# Heavy-chain and light-chain edits in an antibody Fv against a Leptospira DUF4505 protein

The target was a DUF4505 domain-containing protein from Leptospira.

Target sequence: MRQRRTYFYQLDGRGRLYHDFSELKDPEFLDFFIARIRKNDTGEHSEFPYLSVCNGEWNFILPATTIFIFRKLENEKLFYSPGLAVPFQPENLITFRESLAHPAPLGEYGCISIDLVLELSKQILQKNEGLFFLHNGLEFPILKNDMSIPDLI

Starting Fv, numbered sequentially along each chain: VH: EVQLVQSGAEVKKPGESLKISCKGSGYTFTDYLMGWVRQMPGKGLEWMGMIDPVNSAIRYSPSFQGQVTISADKSITTAYLQWSSLKASDTAMYYCARIAFGVDPHAVDPWGQGTLVTVSS VL: DIVMTQTPLSSPVTLGQPASISCRSSQSLLFHKDSHLLSWLQQRPGQPPRLLIYKASTRASGVPDRFSGSGAGTDFTLKISRVEAEDVGVYYCMQVLQSPLTFGGGTKVEIK

Predicted complex (target, then binder):
Amino acid sequence: MRQRRTYFYQLDGRGRLYHDFSELKDPEFLDFFIARIRKNDTGEHSEFPYLSVCNGEWNFILPATTIFIFRKLENEKLFYSPGLAVPFQPENLITFRESLAHPAPLGEYGCISIDLVLELSKQILQKNEGLFFLHNGLEFPILKNDMSIPDLI
Amino acid sequence: EVQLVQSGAEVKKPGESLKISCKGSGYTFTDYLMGWVRQMPGKGLEWMGMIDPVNSAIRYSPSFQGQVTISADKSITTAYLQWSSLKASDTAMYYCARIAFGVDPHAVDPWGQGTLVTVSS
Amino acid sequence: DIVMTQTPLSSPVTLGQPASISCRSSQSLLFHKDSHLLSWLQQRPGQPPRLLIYKASTRASGVPDRFSGSGAGTDFTLKISRVEAEDVGVYYCMQVLQSPLTFGGGTKVEIK
């Protein structure tokens, strides 16, 4: 049997995926790769908290923020890949660093990208008791995240 | 050994439905995409579309969108190609092929043995 | 859609002599720095297609070293250094860069 092929990726805070210092932009590749992300339970390369397992490859991933990053909100869905999304849950928005976070796959939270949060900021109210998100005529409190989002680095 | 084994040859009449299968073995089915290719008698290869069995996402070639249905059942490591109403022009050999995306091996390998579908009055 | 143009349509070859097949794509097949997502397939008479070359120049497992691929951007070549009887068949280039995946029209290699 051939030795298992192993590669290393970086994920920046804007959701850009890099291998060997070059960004991977192809939507079909991204959907394929991201759909296979899981926590690093291999016992190898512990500095990489996640990997994507595809084509017999172990593709270790080091995120700058969170492993899932939301870049688009459309039709009540938050997209963490060009074709992969979760239902939007405005009641579960939390603050995270200079942005917001939302529930994501693997029981994780995903950071909302800076570009997306700038779009969403048009729906954010600041009140004396904190921040609220306006959605479909309703106000949802944006809860403060006093924890590091786990952590995994 | 990695294998794709397709269902047997079919002889059908126009207007009948048909579902053919491609069973993968010897590998982790959900680590790869599965594609379907048509080859009309004496002609070249035509891409029909592909499915990601992890999440059932499908991408059809425009020429085949609405003409066929691609599906998969990952619990039995099988992909399907289906017609609701066959036409004589559907007479062809149909292949499944495993698709690997990745940095090193972007390959379409292996291929199934083919399923000959004959549609005639 | 990326159009793949393959030449020649037919390549009759004397046993032991080289054969060369060209494939041109309507767009660059460059993926991520320096990889070109161009595959070469062989279809022997009565058989399914078989992968020969992927990423323009990488031989698939079990493929003899008389098969070689080269090229970049939009222009690609498959060479058979010494044609053997078992090499008779139709050869296709295929791009796997974007949906829909597309094939060249095929080149028939036959012994004259």

Nothing here was measured; the structures and outcomes alike were computed predictions.

## 1. Heavy-chain Asp52 to Ile

The predicted consequence of heavy-chain Asp52 to Ile for complex formation was a large loss relative to the starting design. The aspartate, in CDR-H2, had formed a salt bridge with target Arg36. Isoleucine offered no charge to replace it, and the mutant could not be placed reliably on the target.

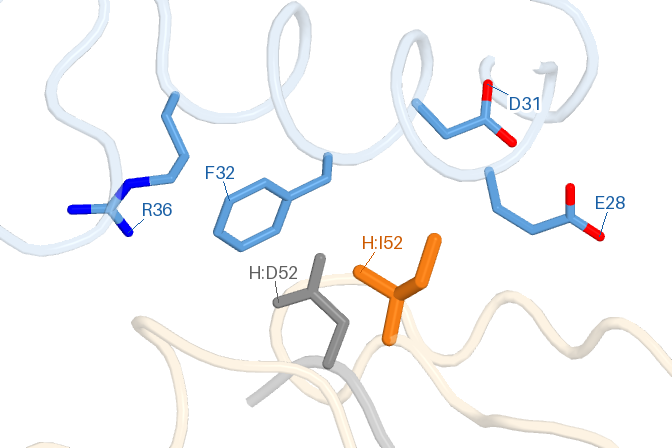
Heavy-chain Asp52 (gray) to Ile (orange), with target Glu28, Asp31, Phe32 and Arg36 in blue. Each close-up shows one of several predicted models, with close polar atoms joined by dashes; only those that persist from model to model count as bonds in the text.

## 2. Light-chain Lys33 to Tyr

The light-chain Lys33 to Tyr mutant was predicted to perform worse than the running best, still the starting design. This CDR-L1 lysine had lain against target Asp20 and Ser22, pairing its charge with Asp20. Losing that pair probably mattered, but the mutant's pose was too uncertain to interpret.

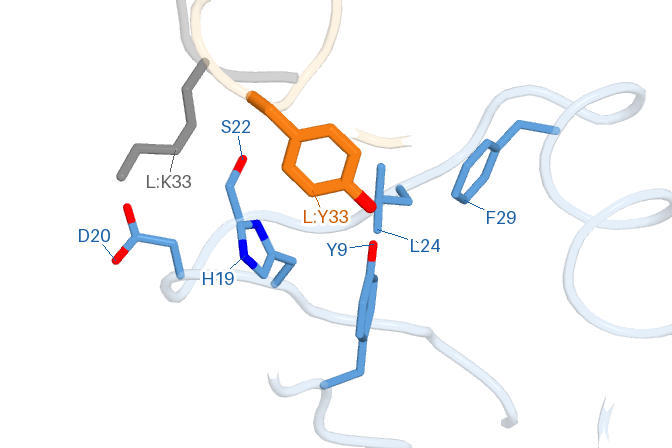
Light-chain Lys33 to Tyr, overlaid on the earlier pose beside target His19, Asp20 and Ser22.

## 3. Heavy-chain Asp31 to Glu

Heavy-chain Asp31 to Glu won on predicted affinity by a wide margin and became the running best. The aspartate, in CDR-H1, had only grazed the target. Glutamate formed a salt bridge with target Arg4, packed against Val53 and Cys54, and hydrogen-bonded to the Gly56 backbone, while its own main chain paired with that of Asn55. Neighbouring heavy-chain Tyr32 also gained a hydrogen bond to the target Asn55 backbone. With the charge unchanged, the benefit most likely came from the reach of the extra methylene.

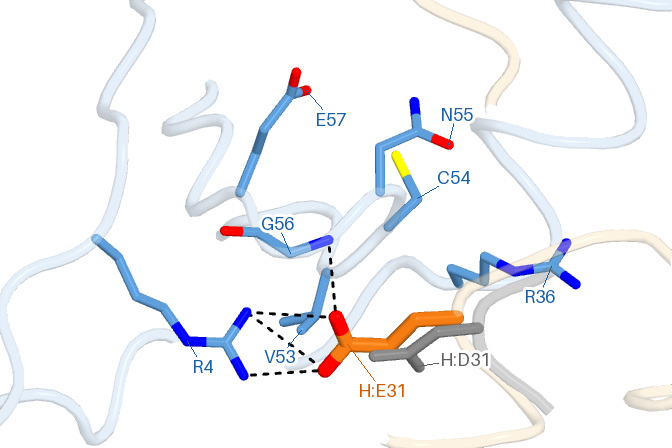
Heavy-chain Asp31 to Glu, with target Arg4 and the stretch from Val53 to Glu57.

## 4. Heavy-chain Asp52 to Gln

For modelled complex formation, heavy-chain Asp52 to Gln meant a large loss against the new running best. No dependable pose emerged. Glutamine is polar but neutral, so the result suggested that polarity alone could not stand in for the salt bridge to target Arg36.

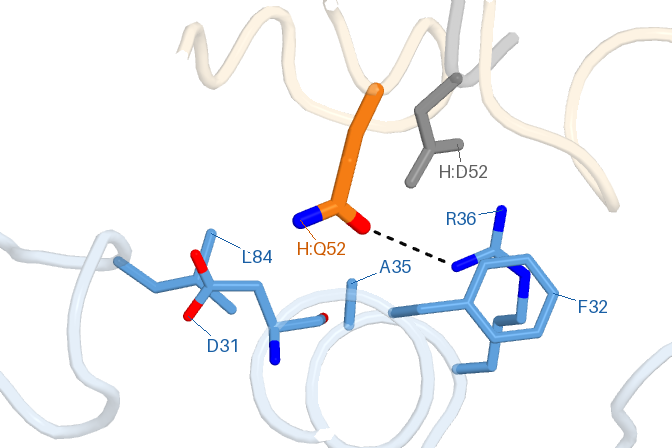
Heavy-chain Asp52 to Gln, near target Phe32, Ala35 and Arg36.

## 5. Heavy-chain Phe101 to Asn

In the predictions, heavy-chain Phe101 to Asn performed far worse than the running best. The CDR-H3 ring had rested on Glu28, Phe29 and Phe32 of a target helix. Asparagine kept the Phe32 contact and the main-chain hydrogen bond to target Asn55, but gave up the rest, and heavy-chain Glu31 lost its hold on target Arg4 and Cys54. A small amide was presumably a poor partner for this aromatic surface.

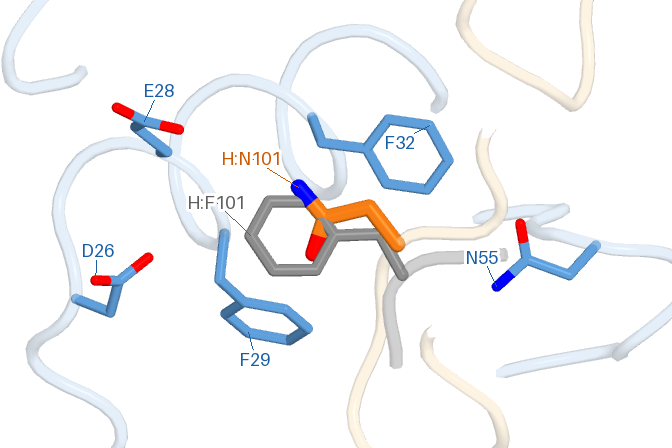
Heavy-chain Phe101 to Asn, with target Glu28, Phe29, Phe32 and Asn55.

## 6. Heavy-chain Phe101 to Leu

Against the running best, heavy-chain Phe101 to Leu won on computed affinity and was carried forward. Leucine no longer packed against target Glu28, but it retained Phe29, Phe32 and the main-chain bond to Asn55. Elsewhere, light-chain Lys33 lost a hydrogen bond to the target Asp20 backbone. Set beside asparagine, this argued for a hydrophobic side chain here, although the contacts did not explain why leucine beat phenylalanine.

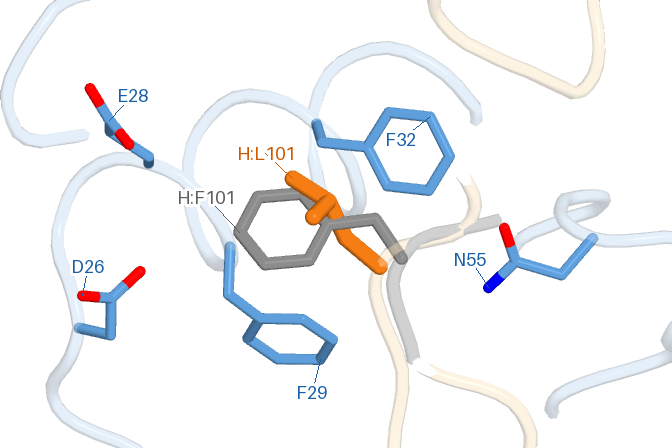
Heavy-chain Phe101 to Leu, with target Glu28, Phe29, Phe32 and Asn55.

## 7. Heavy-chain Pro53 to Leu, Leu101 to Phe and Pro105 to Thr

Together, heavy-chain Pro53 to Leu, Leu101 to Phe and Pro105 to Thr made no appreciable difference to predicted complex formation, so the running best stood. Positions 53 in CDR-H2 and 105 in CDR-H3 stayed at the fringe of the interface. The restored phenylalanine regained target Glu28, and heavy-chain Val103 picked up target Tyr9. The proline edits may have offset the return of phenylalanine, but neither was tested alone.

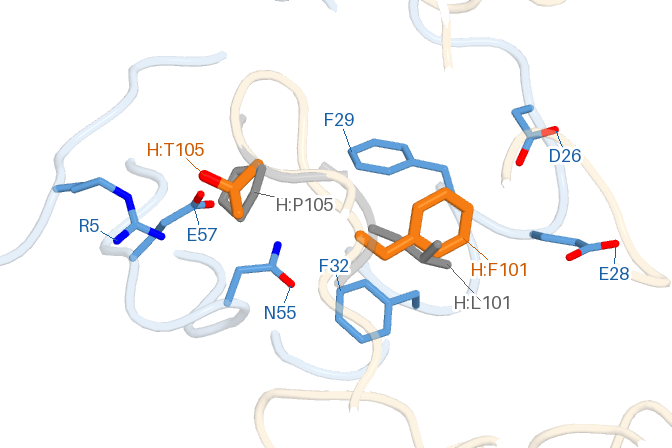
Heavy-chain Leu101 to Phe and Pro105 to Thr, with target Arg5, Glu28, Phe29, Phe32 and Glu57.

## 8. Heavy-chain Leu33 to Phe

The heavy-chain Leu33 to Phe mutant was modelled as performing worse than the running best. Either side chain at this CDR-H1 position leaned on target Phe32. CDR-H3 gained contacts, including a salt bridge from heavy-chain Asp104 to target Arg5, but light-chain Ser99 lost its hydrogen bonds to target Glu28. The bulkier ring may have nudged the Fv at the light chain's expense.

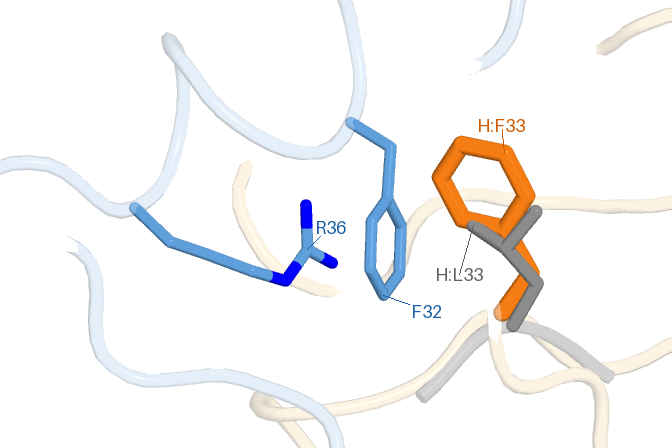
Heavy-chain Leu33 to Phe, beside target Phe32 and Arg36.

## 9. Heavy-chain Glu31 to Ile

Heavy-chain Glu31 to Ile lost heavily to the running best on predicted affinity. Glutamate had linked target Arg4 with the Val53 to Gly56 segment, whereas the mutant had no trustworthy placement. Taken with the earlier aspartate, this suggested that the position needed both charge and length.

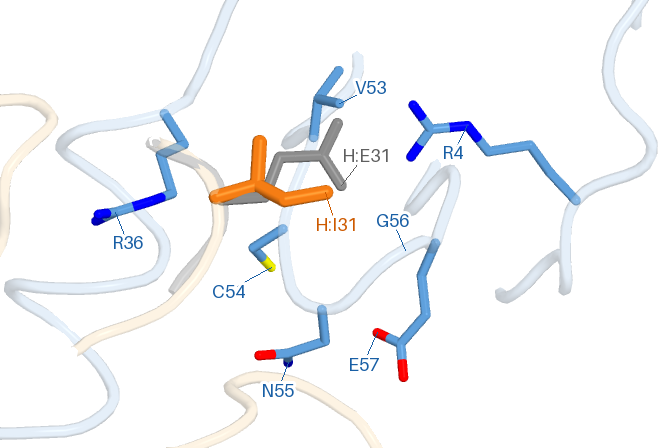
Heavy-chain Glu31 to Ile, overlaid on the earlier pose with target Arg4, Val53, Cys54 and Asn55.

## 10. Heavy-chain Pro53 to Asn, Ala100 to Val and Val103 to Ile

The computed effect of heavy-chain Pro53 to Asn, Ala100 to Val and Val103 to Ile on complex formation was a loss against the running best. Position 53 still only brushed target Arg36. In CDR-H3, Val100 added target Phe32 to the existing Asn55 contact, while Ile103 kept target His19 and traded Tyr7 for Tyr9, Leu24 and Phe29. However, heavy-chain Glu31 lost its salt bridge to target Arg4, and the hydrogen bonds around target Asn55 rearranged. The added packing apparently did not cover that cost, though no single edit could be blamed.

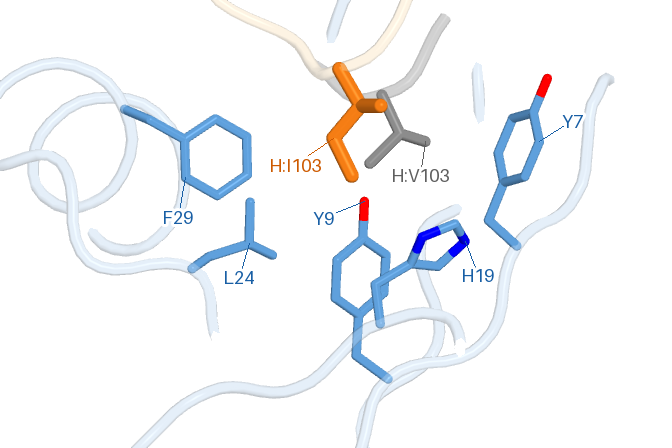
Heavy-chain Val103 to Ile, among target Tyr7, Tyr9, His19, Leu24 and Phe29.

## 11. Heavy-chain Tyr32 to Asn and Leu33 to Ile, light-chain His32 to Tyr

Combining heavy-chain Tyr32 to Asn and Leu33 to Ile with light-chain His32 to Tyr gave a mutant predicted to perform far worse than the running best. The Fv shifted on the target. Heavy-chain Tyr32 had bonded to the backbone of target Asn55 and Gly56, but asparagine found no lasting partner. Heavy-chain residue 33 moved from target Phe32 to Phe21, and light-chain residue 32 left target His19, Ser22 and Leu24 for Phe29 and Phe32. The salt bridge to target Arg4 also went. Any of the edits could have driven the shift.

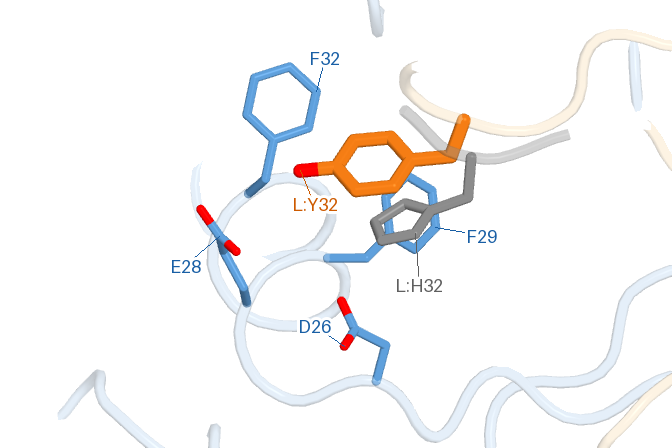
Light-chain His32 to Tyr, with the earlier binder overlaid on the new pose near target Glu28, Phe29 and Phe32.

## 12. Heavy-chain Pro105 to Thr, light-chain Gln98 to Lys and Leu101 to Tyr

Heavy-chain Pro105 to Thr with light-chain Gln98 to Lys and Leu101 to Tyr won on modelled affinity, and all three edits entered the running best. In CDR-L3, leucine had made no persistent contact, whereas tyrosine hydrogen-bonded to target Glu28. Light-chain Lys98 only skirted Glu28, like the glutamine before it, although its charge may have suited that acid. Heavy-chain residue 105 remained peripheral, and heavy-chain Val103 gained target Tyr9. The tyrosine's bond was a plausible contributor, but it was never isolated.

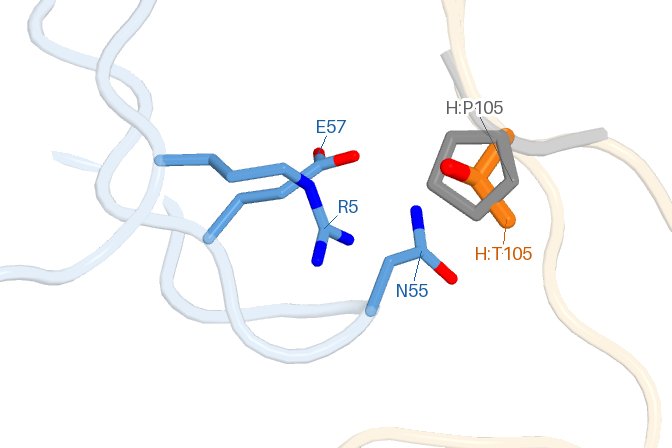
Heavy-chain Pro105 to Thr, with target Arg5, Asn55 and Glu57.

## 13. Heavy-chain Asp52 to Gln

On this background, heavy-chain Asp52 to Gln brought a loss in predicted complex formation, smaller than in mutant 4. This time the pose was interpretable: glutamine hydrogen-bonded to target Arg36 in place of the salt bridge, and light-chain Ser99 lost a hydrogen bond to target Glu28. The intervening edits may have cushioned the change, but a charged partner still seemed preferable.

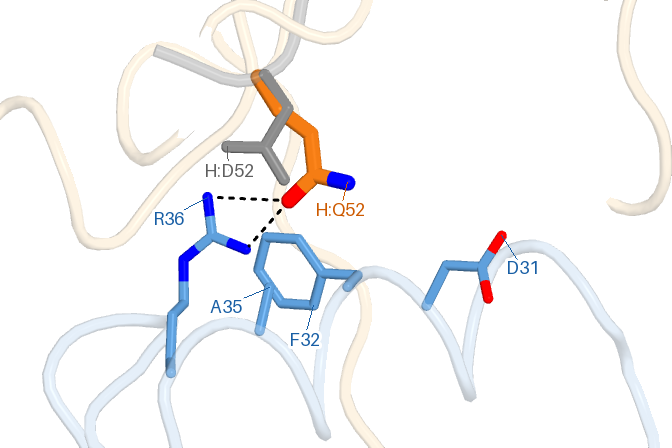
Heavy-chain Asp52 to Gln, with target Asp31, Phe32, Ala35 and Arg36.

## 14. Heavy-chain Tyr32 to Asn

On its own, heavy-chain Tyr32 to Asn was predicted to perform worse than the running best. Asparagine still touched target Asn55 but lacked tyrosine's hydrogen bonds to the Asn55 and Gly56 backbone. Heavy-chain Glu31 also lost target Arg4 and Cys54, and heavy-chain Leu101 lost its main-chain bond to target Asn55. The tyrosine therefore appeared to steady its neighbours against this loop.

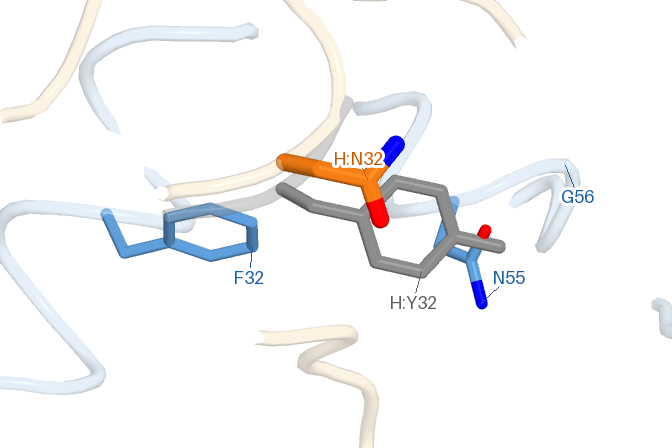
Heavy-chain Tyr32 to Asn, with target Phe32, Asn55 and Gly56.

## 15. Heavy-chain Val54 to Gln, light-chain His32 to Trp and Lys33 to Tyr

Heavy-chain Val54 to Gln with light-chain His32 to Trp and Lys33 to Tyr lost to the running best on computed affinity. In CDR-H2, glutamine preserved the packing against target Arg36 and added a bond to the Ala35 backbone. Tryptophan covered the same residues as histidine but exchanged hydrogen bonds to target His19 for one to the Ser22 backbone. Tyrosine merely skimmed target Ser22, abandoning the salt bridge to Asp20, and heavy-chain Val103 lost target Tyr7. Since the lysine edit had been unfavorable alone in mutant 2, it probably contributed here.

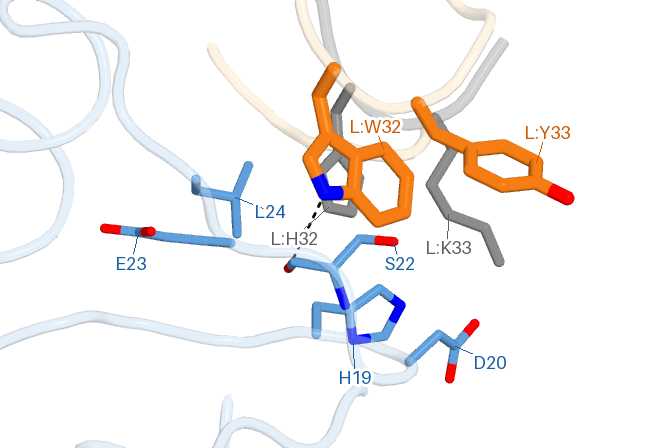
Light-chain His32 to Trp and Lys33 to Tyr, with target His19, Asp20, Ser22 and Leu24.

## The overall best and what the target wanted

Mutant 12 was the best design, with predicted binding far better than that of the start. It carried heavy-chain Asp31 to Glu, Phe101 to Leu and Pro105 to Thr, plus light-chain Gln98 to Lys and Leu101 to Tyr.

Final Fv: VH: EVQLVQSGAEVKKPGESLKISCKGSGYTFTEYLMGWVRQMPGKGLEWMGMIDPVNSAIRYSPSFQGQVTISADKSITTAYLQWSSLKASDTAMYYCARIALGVDTHAVDPWGQGTLVTVSS VL: DIVMTQTPLSSPVTLGQPASISCRSSQSLLFHKDSHLLSWLQQRPGQPPRLLIYKASTRASGVPDRFSGSGAGTDFTLKISRVEAEDVGVYYCMQVLKSPYTFGGGTKVEIK

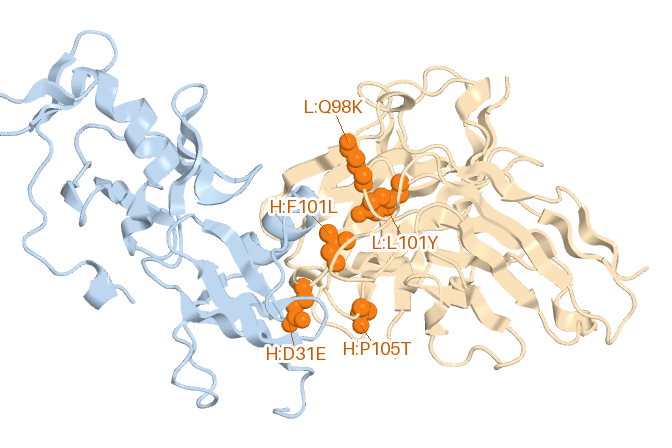
The final complex, with the target pale blue, the Fv pale orange and the side chains that differ from the start as orange spheres.

The predictions favored well-placed charges around a hydrophobic patch. Heavy-chain position 31 wanted glutamate, long enough to reach target Arg4. Heavy-chain position 52 wanted aspartate opposite target Arg36, and light-chain position 33 wanted lysine opposite target Asp20. Against the aromatic surface around target Phe32, leucine was preferred to phenylalanine at heavy-chain positions 33 and 101.

Hydrogen bonds completed the favored interface: heavy-chain Tyr32 with the target Asn55 loop and, on less direct evidence, light-chain His32 with target His19 and light-chain Ser99 and Tyr101 with target Glu28. The predictions argued against neutralizing the charged positions, putting a small amide at heavy-chain 32 or 101, or adding bulk that gained packing while disturbing the polar contacts to target Arg4, Glu28 or Asn55.